# Fitting a helical minibinder to an iron-containing alcohol dehydrogenase

This site on a bacterial iron-containing alcohol dehydrogenase posed a problem of shape and charge. Its helices presented a broad hydrophobic surface bordered by charged side chains, so a binder had to cover the nonpolar middle closely without stranding polar groups at the edges. The starting point was a 79-residue minibinder.

Target sequence: MPIAYRDGKNREARHQMALAALEEGICINNSSVTLVHGLSRPIGALFHVAHGISNAMVLKACFSFALEGTYERFADLARAIGVADAQMGDIAAAEQFLKAIEHICEVCEVPTLEKYGIPREEFYAAIPKMAQDALDSGSPGNTRKAPTFEDCQEIYKATYAR

Starting binder: MEEKYAKLLREFRKALKKIKAKGLTPEEQEKIKENILSMFIDILIMLLEALDDDEEDEEVEELAEMLKRFLERVRNFRR

Modelled complex:
């Protein structure tokens, strides 16, 4: 039972890690909270979008931002998950990764924010608050260009324009 | 591939089939799509965190294989 018990607590362990990191302050800003989670939570909170759907809504815009200066890592990822072959160049392989993301969103019929029923003016008016809330809740990835307040706002605009 | 990941892949495939099931209310369809998205995104986030934080080769390989199998199922989901 210990392995199954430990596996069943995987979600709890991640939650406890997040709480511990929050209590230490600076570590939260430099570690494990991803750009996707950080930007999706304010959408769910303000507009009552289900967690899985809001994550999917921001996914492409977040990865498009993260791709700058990191094509090799996303190319390695694309090859590892089988959406690019080993001989494909890094830019092309990273593009295949983005296409795979779009495909799962298409299969699941992820709506745009507009089709979900959130008006453009209402969403854009909320962007400064959502960007601030995202940054206050924890930093995105630990080794790449951290997004500024303006970067978060541009990601939200790209999310809506989808 | 660990048994827990094999079970998750089976649940993902079942959820894809349920999207095509007749007689679902709009609320039931939305819930199934939400479950599929949640499963995929959770695994993707765990892989991205493994790549950013520790780069443990075995954990990265296992998560990548799971995403690969998710994506193969999605590609073959067409009618």
């Amino acid at each position: 039972m210990p392995i199954a018990y430990r596996d069943g607590k995987n979600r709890e362990a991640r939650h406890q890690m997040a709480l511990a990191a929050l209590e230490e302050g600076i570590c939260i800003n430099n570690s494990s909270v991803t750009l996707v989670h950080g930007l999706s939570r304010p959408i769910g909170a303000l507009f009552h979008v289900a967690h899985g759907i809001s994550n999917a809504m921001v996914l492409k815009a977040c990865f498009s931002f993260a791709l700058e200066g990191t094509y090799e890592r996303f190319a390695d990822l694309a090859r590892a998950i089988g959406v690019a072959d080993a001989q494909m160049g890094d830019i092309a392989a990273a593009e295949q990764f983005l296409k795979a993301i779009e495909h799962i969103c298409e299969v699941c019929e992820v709506p745009t924010l507009e089709k979900y029923g959130i008006p453009r003016e209402e969403f854009y008016a909320a962007i400064p608050k959502m960007a601030q809330d995202a940054l206050d809740s924890g930093s995105p990835g630990n080794t790449r260009k951290a997004p500024t307040f303006e970067d978060c706002q541009e990601i939200y605009k790209a999310t809506y324009a989808r | 591939m660990e048994e827990k990941y094999a079970k998750l892949l089976r649940e993902f495939r079942k959820a894809l089939k349920k999207i095509k099931a007749k007689g679902l209310t709009p609320e039931e369809q939305e819930k199934i799509k939400e479950n599929i998205l949640s499963m995929f995104i959770d695994i993707l986030i765990m892989l991205l965190e493994a790549l950013d934080d520790d780069e443990e080769d075995e954990e990265v390989e296992e998560l990548a294989e799971m995403l690969k199998r998710f994506l193969e199922r999605v590609r073959n989901f067409r009618r």

All structures were computed, and all effects on binding are estimates that no experiment has tested.

Binder helix 2 made most of the contacts, running from a salt bridge between its K33 and target E109 to another between its D52 and target R73. Helix 3 lay alongside, over target A80, I81, A100, I104 and V107. Each mutant was made from the best design so far and compared with it.

## Helix 2 and its surroundings

E30W replaced a helix 2 glutamate that only grazed target I53. Given this edit, the binder was predicted to bind worse. The tryptophan lay against target I53, V110 and P111, and the pose shifted, bringing binder L71 onto target I104. The added contacts did not explain the decline, though accommodating the large ring may have compromised the fit elsewhere.

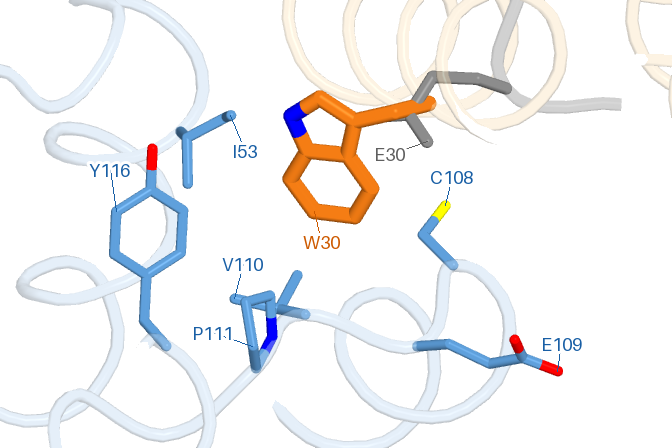
E30W, with the old side chain in gray, the new one in orange, and target residues including I53, V110 and P111 in blue. The close-ups each come from a single predicted structure, whose polar contacts are dashed; the text goes by what most predictions agree on, which may be fewer bonds.

K33Y/L37V changed the lysine that touched target C108 and paired with E109, along with a leucine seated against target A56, C108 and V110. In silico, affinity fell far below that of the starting design. The mutant could not be placed reliably on the target. Losing the salt bridge and shortening a hydrophobic side chain could each have hurt, but their effects were not separable.

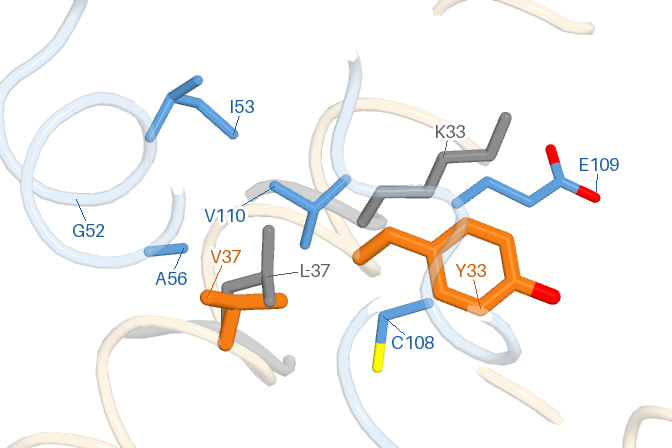
K33Y/L37V near target A56, C108, E109 and V110.

K4D/I41M altered a helix 1 lysine with no lasting target contact and an isoleucine that met target N55, A56 and L59. The pair was predicted to impair binding. Of those partners the methionine kept only L59, while binder D4 stayed out of contact. The pose moved, and binder K33 slipped off target C108. Flexible methionine may have filled this spot less well than branched isoleucine, although the charge reversal could also have contributed.

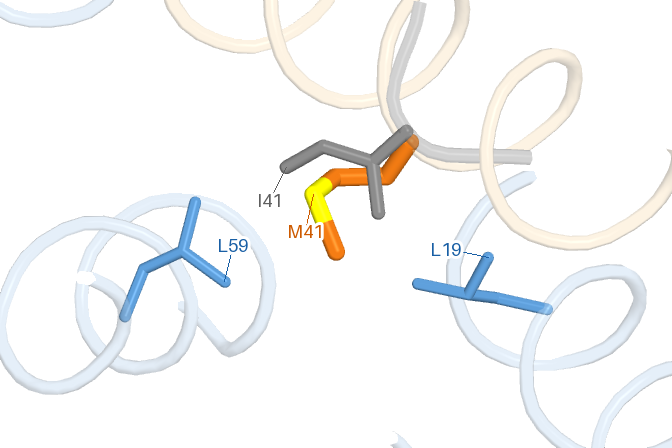
I41M near target L19 and L59, with the old binder laid onto the new pose.

L44W/E49L changed a central leucine that contacted target F63 and F97 and a glutamate that rested against target S32. With these edits, the binder was expected to bind far worse. No dependable pose emerged. Tryptophan may have been too large for the space beside the two phenylalanines, or the loss of a charge at the edge may have been costly.

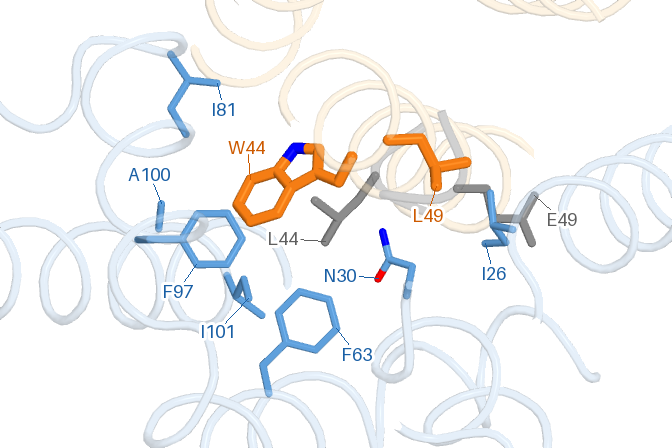
L44W/E49L with target N30, F63, F97 and I101 among the residues shown.

E55L replaced a binder loop glutamate that had no regular partner on the target. Computed affinity declined sharply, and the binder's placement became uncertain. No lost contact accounted for this. The acid may have supported the loop's shape or offered long-range attraction to target R73.

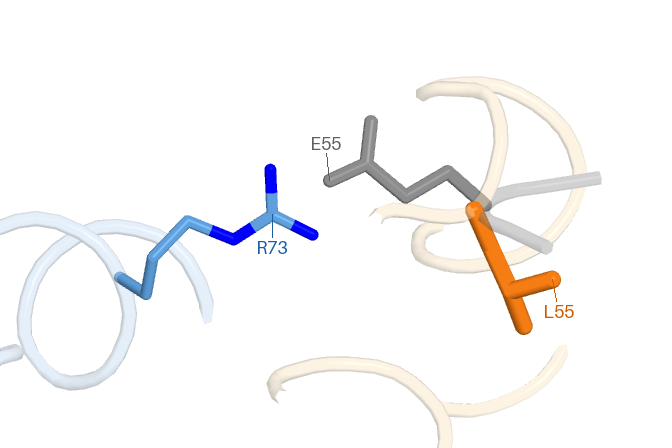
E55L with target R73.

L47F enlarged a helix 2 leucine that leaned on target L77. The edit was expected to impair binding severely. The model gave no trustworthy arrangement of the complex, which suggested that the starting design, as it then sat, could not readily accommodate a rigid ring here.

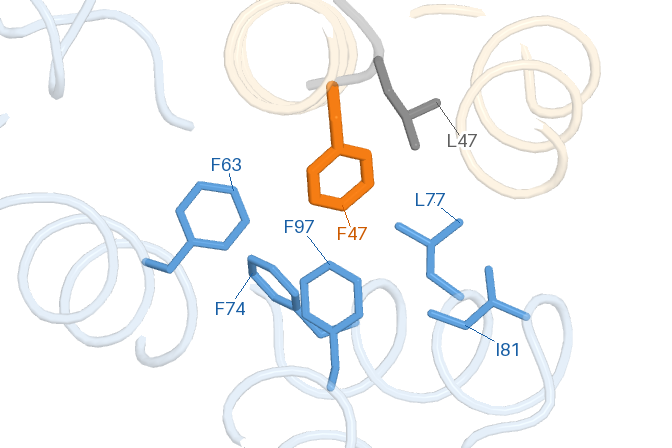
L47F near target F63, F74, L77, I81 and F97.

## The rim of the interface and the binder's outer surface

D53Y/L71Y placed tyrosines at a helix 2 aspartate without a steady target partner and a helix 3 leucine that touched target I81 and A100. This mutant was predicted to bind worse than the starting design. Binder Y53 found no partner, while Y71 met target V83, A100 and I104. The pose shifted, separating binder K33 and I36 from target C108 and binder A64 from target A80. The bulkier Y71 may have levered the binder away, though it was not tested alone.

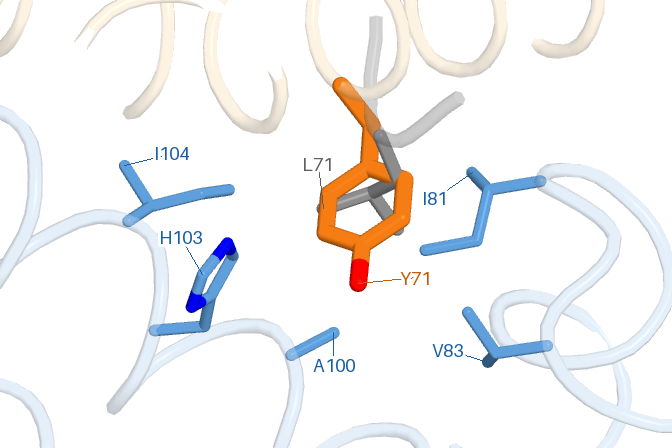
L71Y near target I81, V83, A100 and I104.

E34H changed a helix 2 glutamate that brushed target A50, H51 and G52. In silico, affinity declined. The histidine only skimmed target I53, and in the altered pose binder L71 reached target I104. The edit apparently gave up a charge without securing a firm interaction in return.

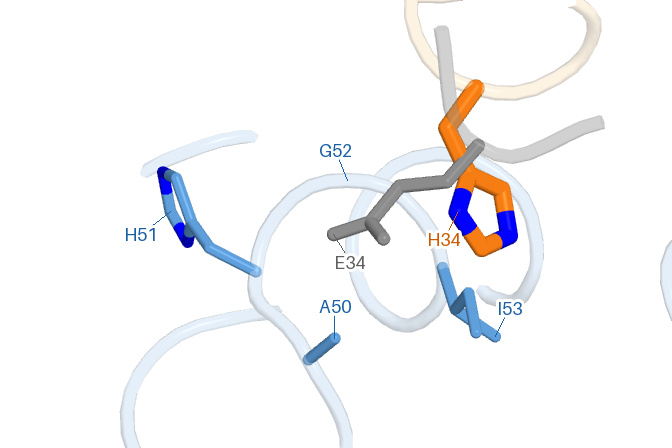
E34H beside target A50, H51, G52 and I53.

L51Y replaced a leucine near the end of helix 2 that touched target L77 and made a backbone hydrogen bond to target R73. The edit was predicted to improve binding, and it was carried forward. The tyrosine lay against target R73, D76 and L77 and hydrogen-bonded to D76. As the pose adjusted, binder E34 gained a hydrogen bond to the backbone of target G52, and binder L44 took over from F40 against target I101. Tyrosine seemed to suit this boundary, with its ring covering nonpolar surface and its hydroxyl reaching the acid.

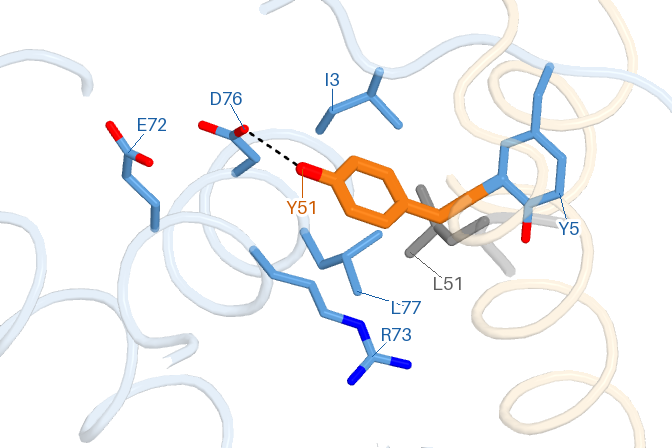
L51Y beside target R73, D76 and L77.

E2R reversed a charge near the binder's N terminus, where the glutamate had no persistent target contact. The mutant was expected to bind worse than the L51Y design. Arginine made no lasting contact either, but binder E34 traded target G52 for I53, losing its hydrogen bond, and binder V74 left target H103. How so remote an edit would cause this was unclear.

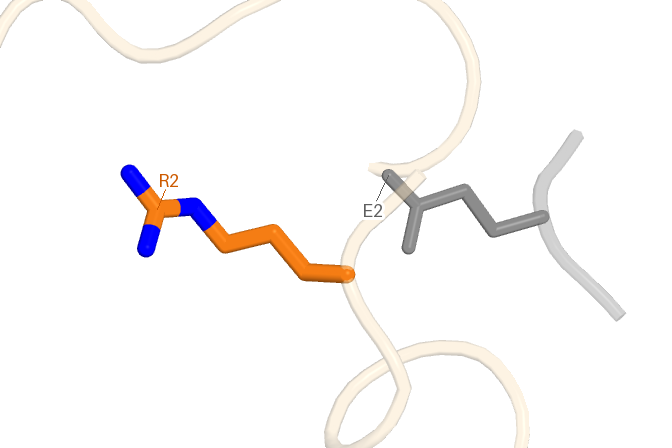
E2R, with the old binder laid onto the new pose and no target residue close enough to draw.

## The target's V33 and C108 patches

I45F enlarged a helix 2 isoleucine that contacted target T34 and H37. Computed affinity improved over the best design so far, and the edit was kept alongside L51Y. The phenylalanine spread across target V33, V36, H37 and L59, with a shift in pose that cost binder L48 its contact with target F74. The ring likely filled hydrophobic space that isoleucine could not reach.

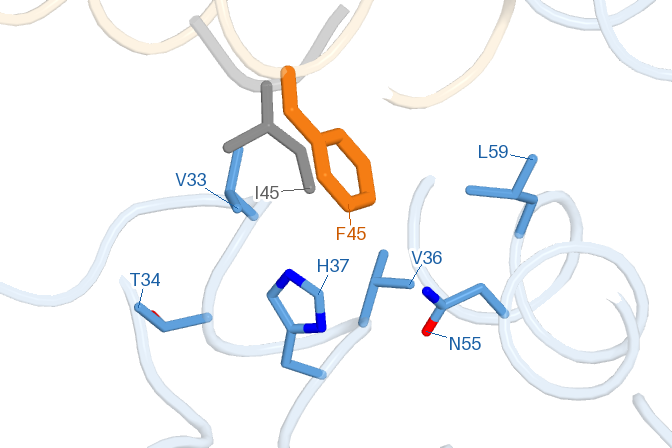
I45F among target V33, V36, H37 and L59.

K33H/K68M replaced two lysines, the first touching target C108 and salt-bridged to E109, the second lying against target I81 and G82. Together the edits were predicted to impair binding. In a shifted pose, histidine retained both neighbors and hydrogen-bonded to the backbone of C108, but the salt bridge was gone. Methionine kept only I81. A mostly neutral histidine was plausibly a poorer partner for target E109, although K68M may have shared the blame.

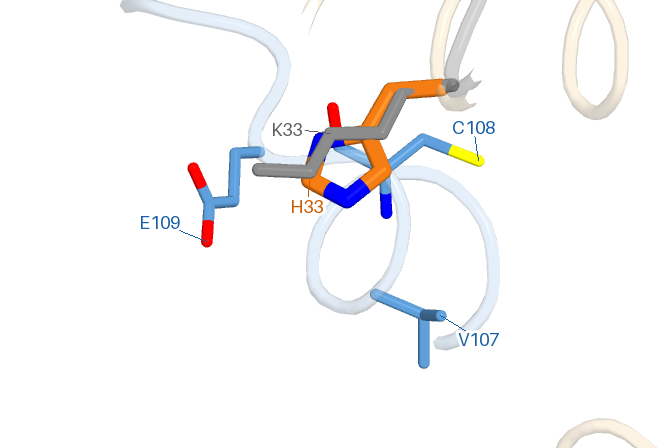
K33H near target V107, C108 and E109, with the old binder laid onto the new pose.

E49F/R75F changed a helix 2 glutamate, by then without a stable target contact, and a helix 3 arginine that grazed target H103. Given both edits, the binder was predicted to bind far worse. Binder F49 found no partner, whereas F75 met target I104 and V107. The pose moved, and despite some new packing by binder L48, the hydrogen bond from binder Y51 to target D76 was lost. Exchanging two charges for rings, one left without target cover, may have disturbed the way the helices sat.

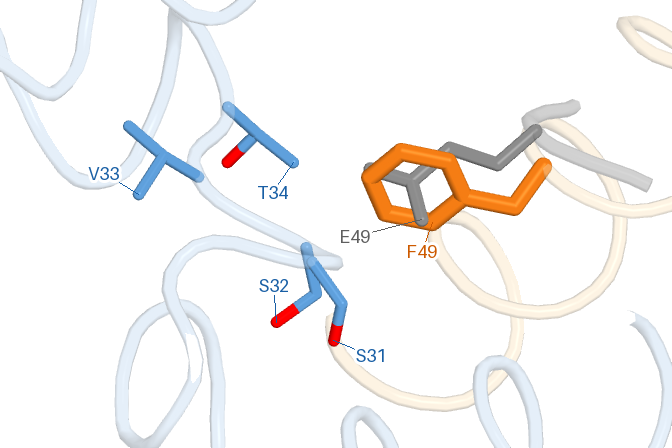
E49F near target S31, S32, V33 and T34, with the old binder laid onto the new pose.

## The hydrophobic faces of helices 2 and 3

L47F came up again, now in a binder carrying I45F and L51Y, where the leucine still touched target L77. In silico, affinity was on par with the best design so far, and the edit was not kept. The ring contacted target L77 and I81, but binder Y51 lost its hold on target R73 and D76, so gains and losses may have canceled. The contrast with the earlier L47F mutant suggested that tolerance for this ring depended on the surrounding residues.

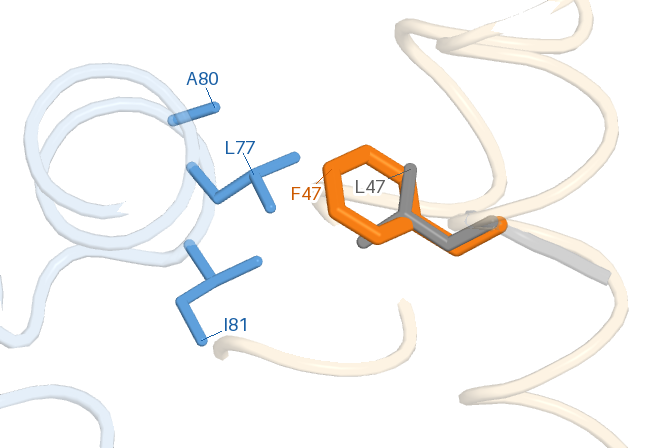
L47F near target L77, A80 and I81, with the old binder laid onto the new pose.

I36K put a charge in place of a helix 2 isoleucine that rested against target C108. It was expected to weaken binding greatly. The mutant had no reliable position on the target. Lysine may have been hard to accommodate beside this nonpolar patch, or may have disrupted packing between the binder's own helices.

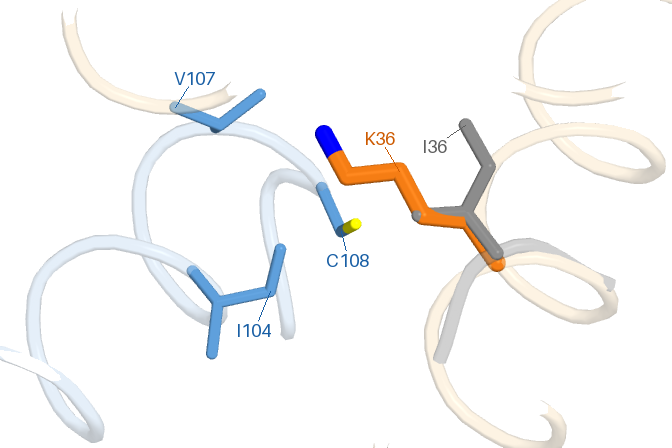
I36K near target I104, V107 and C108, with the mutant laid onto the earlier design's pose.

L37I/L71K changed a helix 2 leucine that met target A56, C108 and V110 and a helix 3 leucine that met target I81 and A100. This mutant was predicted to bind better, and both edits were kept. The isoleucine contacted target I53 and V110, and the lysine lay along target A100 and I104. In the new pose binder F40 gained target L59 and C105, and binder L44 exchanged target F97 for L59, while binder K33 and I36 left target C108. Better seating of the central residues may have explained the gain, with lysine offering its aliphatic stem while keeping its charge in water. Neither edit could be credited alone.

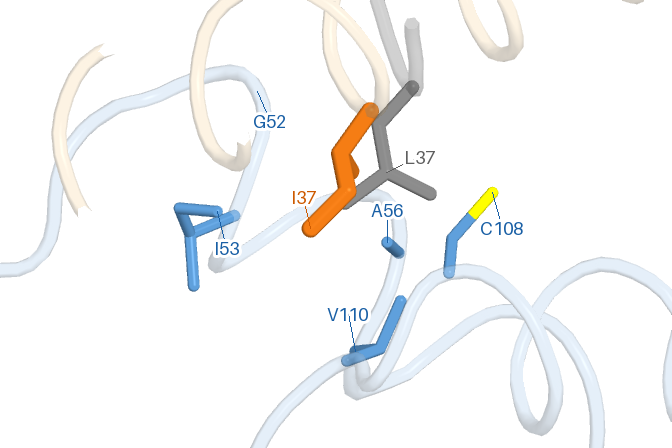
L37I near target I53, A56, C108 and V110.

## The interface as a whole

The best design overall carried L37I/I45F/L51Y/L71K. It was predicted to bind far better than the starting design, and its interface was modeled with confidence.

Final binder: MEEKYAKLLREFRKALKKIKAKGLTPEEQEKIKENIISMFIDILFMLLEAYDDDEEDEEVEELAEMLKRFKERVRNFRR

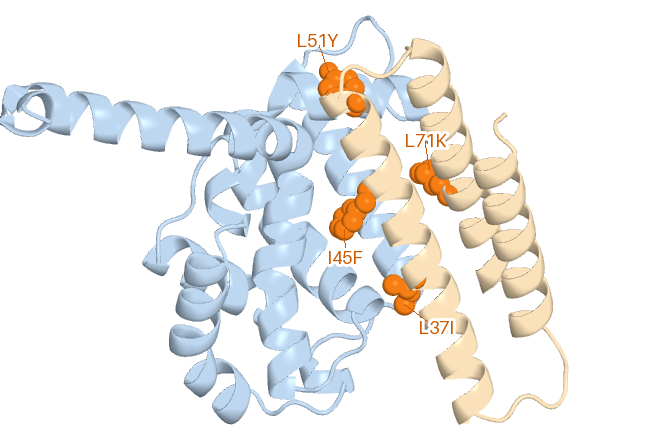
The final complex, with the target in pale blue, the binder in pale orange and the side chains that differ from the start as orange spheres.

The predictions favored a hydrophobic stripe along binder helix 2, with aliphatic residues at 37, 41, 44, 47 and 48 and phenylalanine at 40, covering target I53, L59, F63, L77 and I101. The clearest single-edit preferences were phenylalanine at 45, facing target V33, V36 and H37, and tyrosine at 51, reaching target D76. Salt bridges closed the two ends, from binder K33 to target E109 and from binder D52 to target R73. Helix 3 added nonpolar cover through A64, L67, F70 and V74, and accepted lysine at 71 in combination with L37I.

The predictions disfavored lysine at binder position 36 and every tested replacement of the glutamates at 2, 30, 34 and 55, even though those acids had little direct contact in the starting design. Phenylalanine at 47 was neutral at best. Paired edits gave less certain warnings against removing the charges at 33 and 49, shortening 37, putting methionine at 41, and placing large rings at 44, 71 or 75. Added bulk was favored only where it appeared to fit available space while the rest of the binder stayed well seated.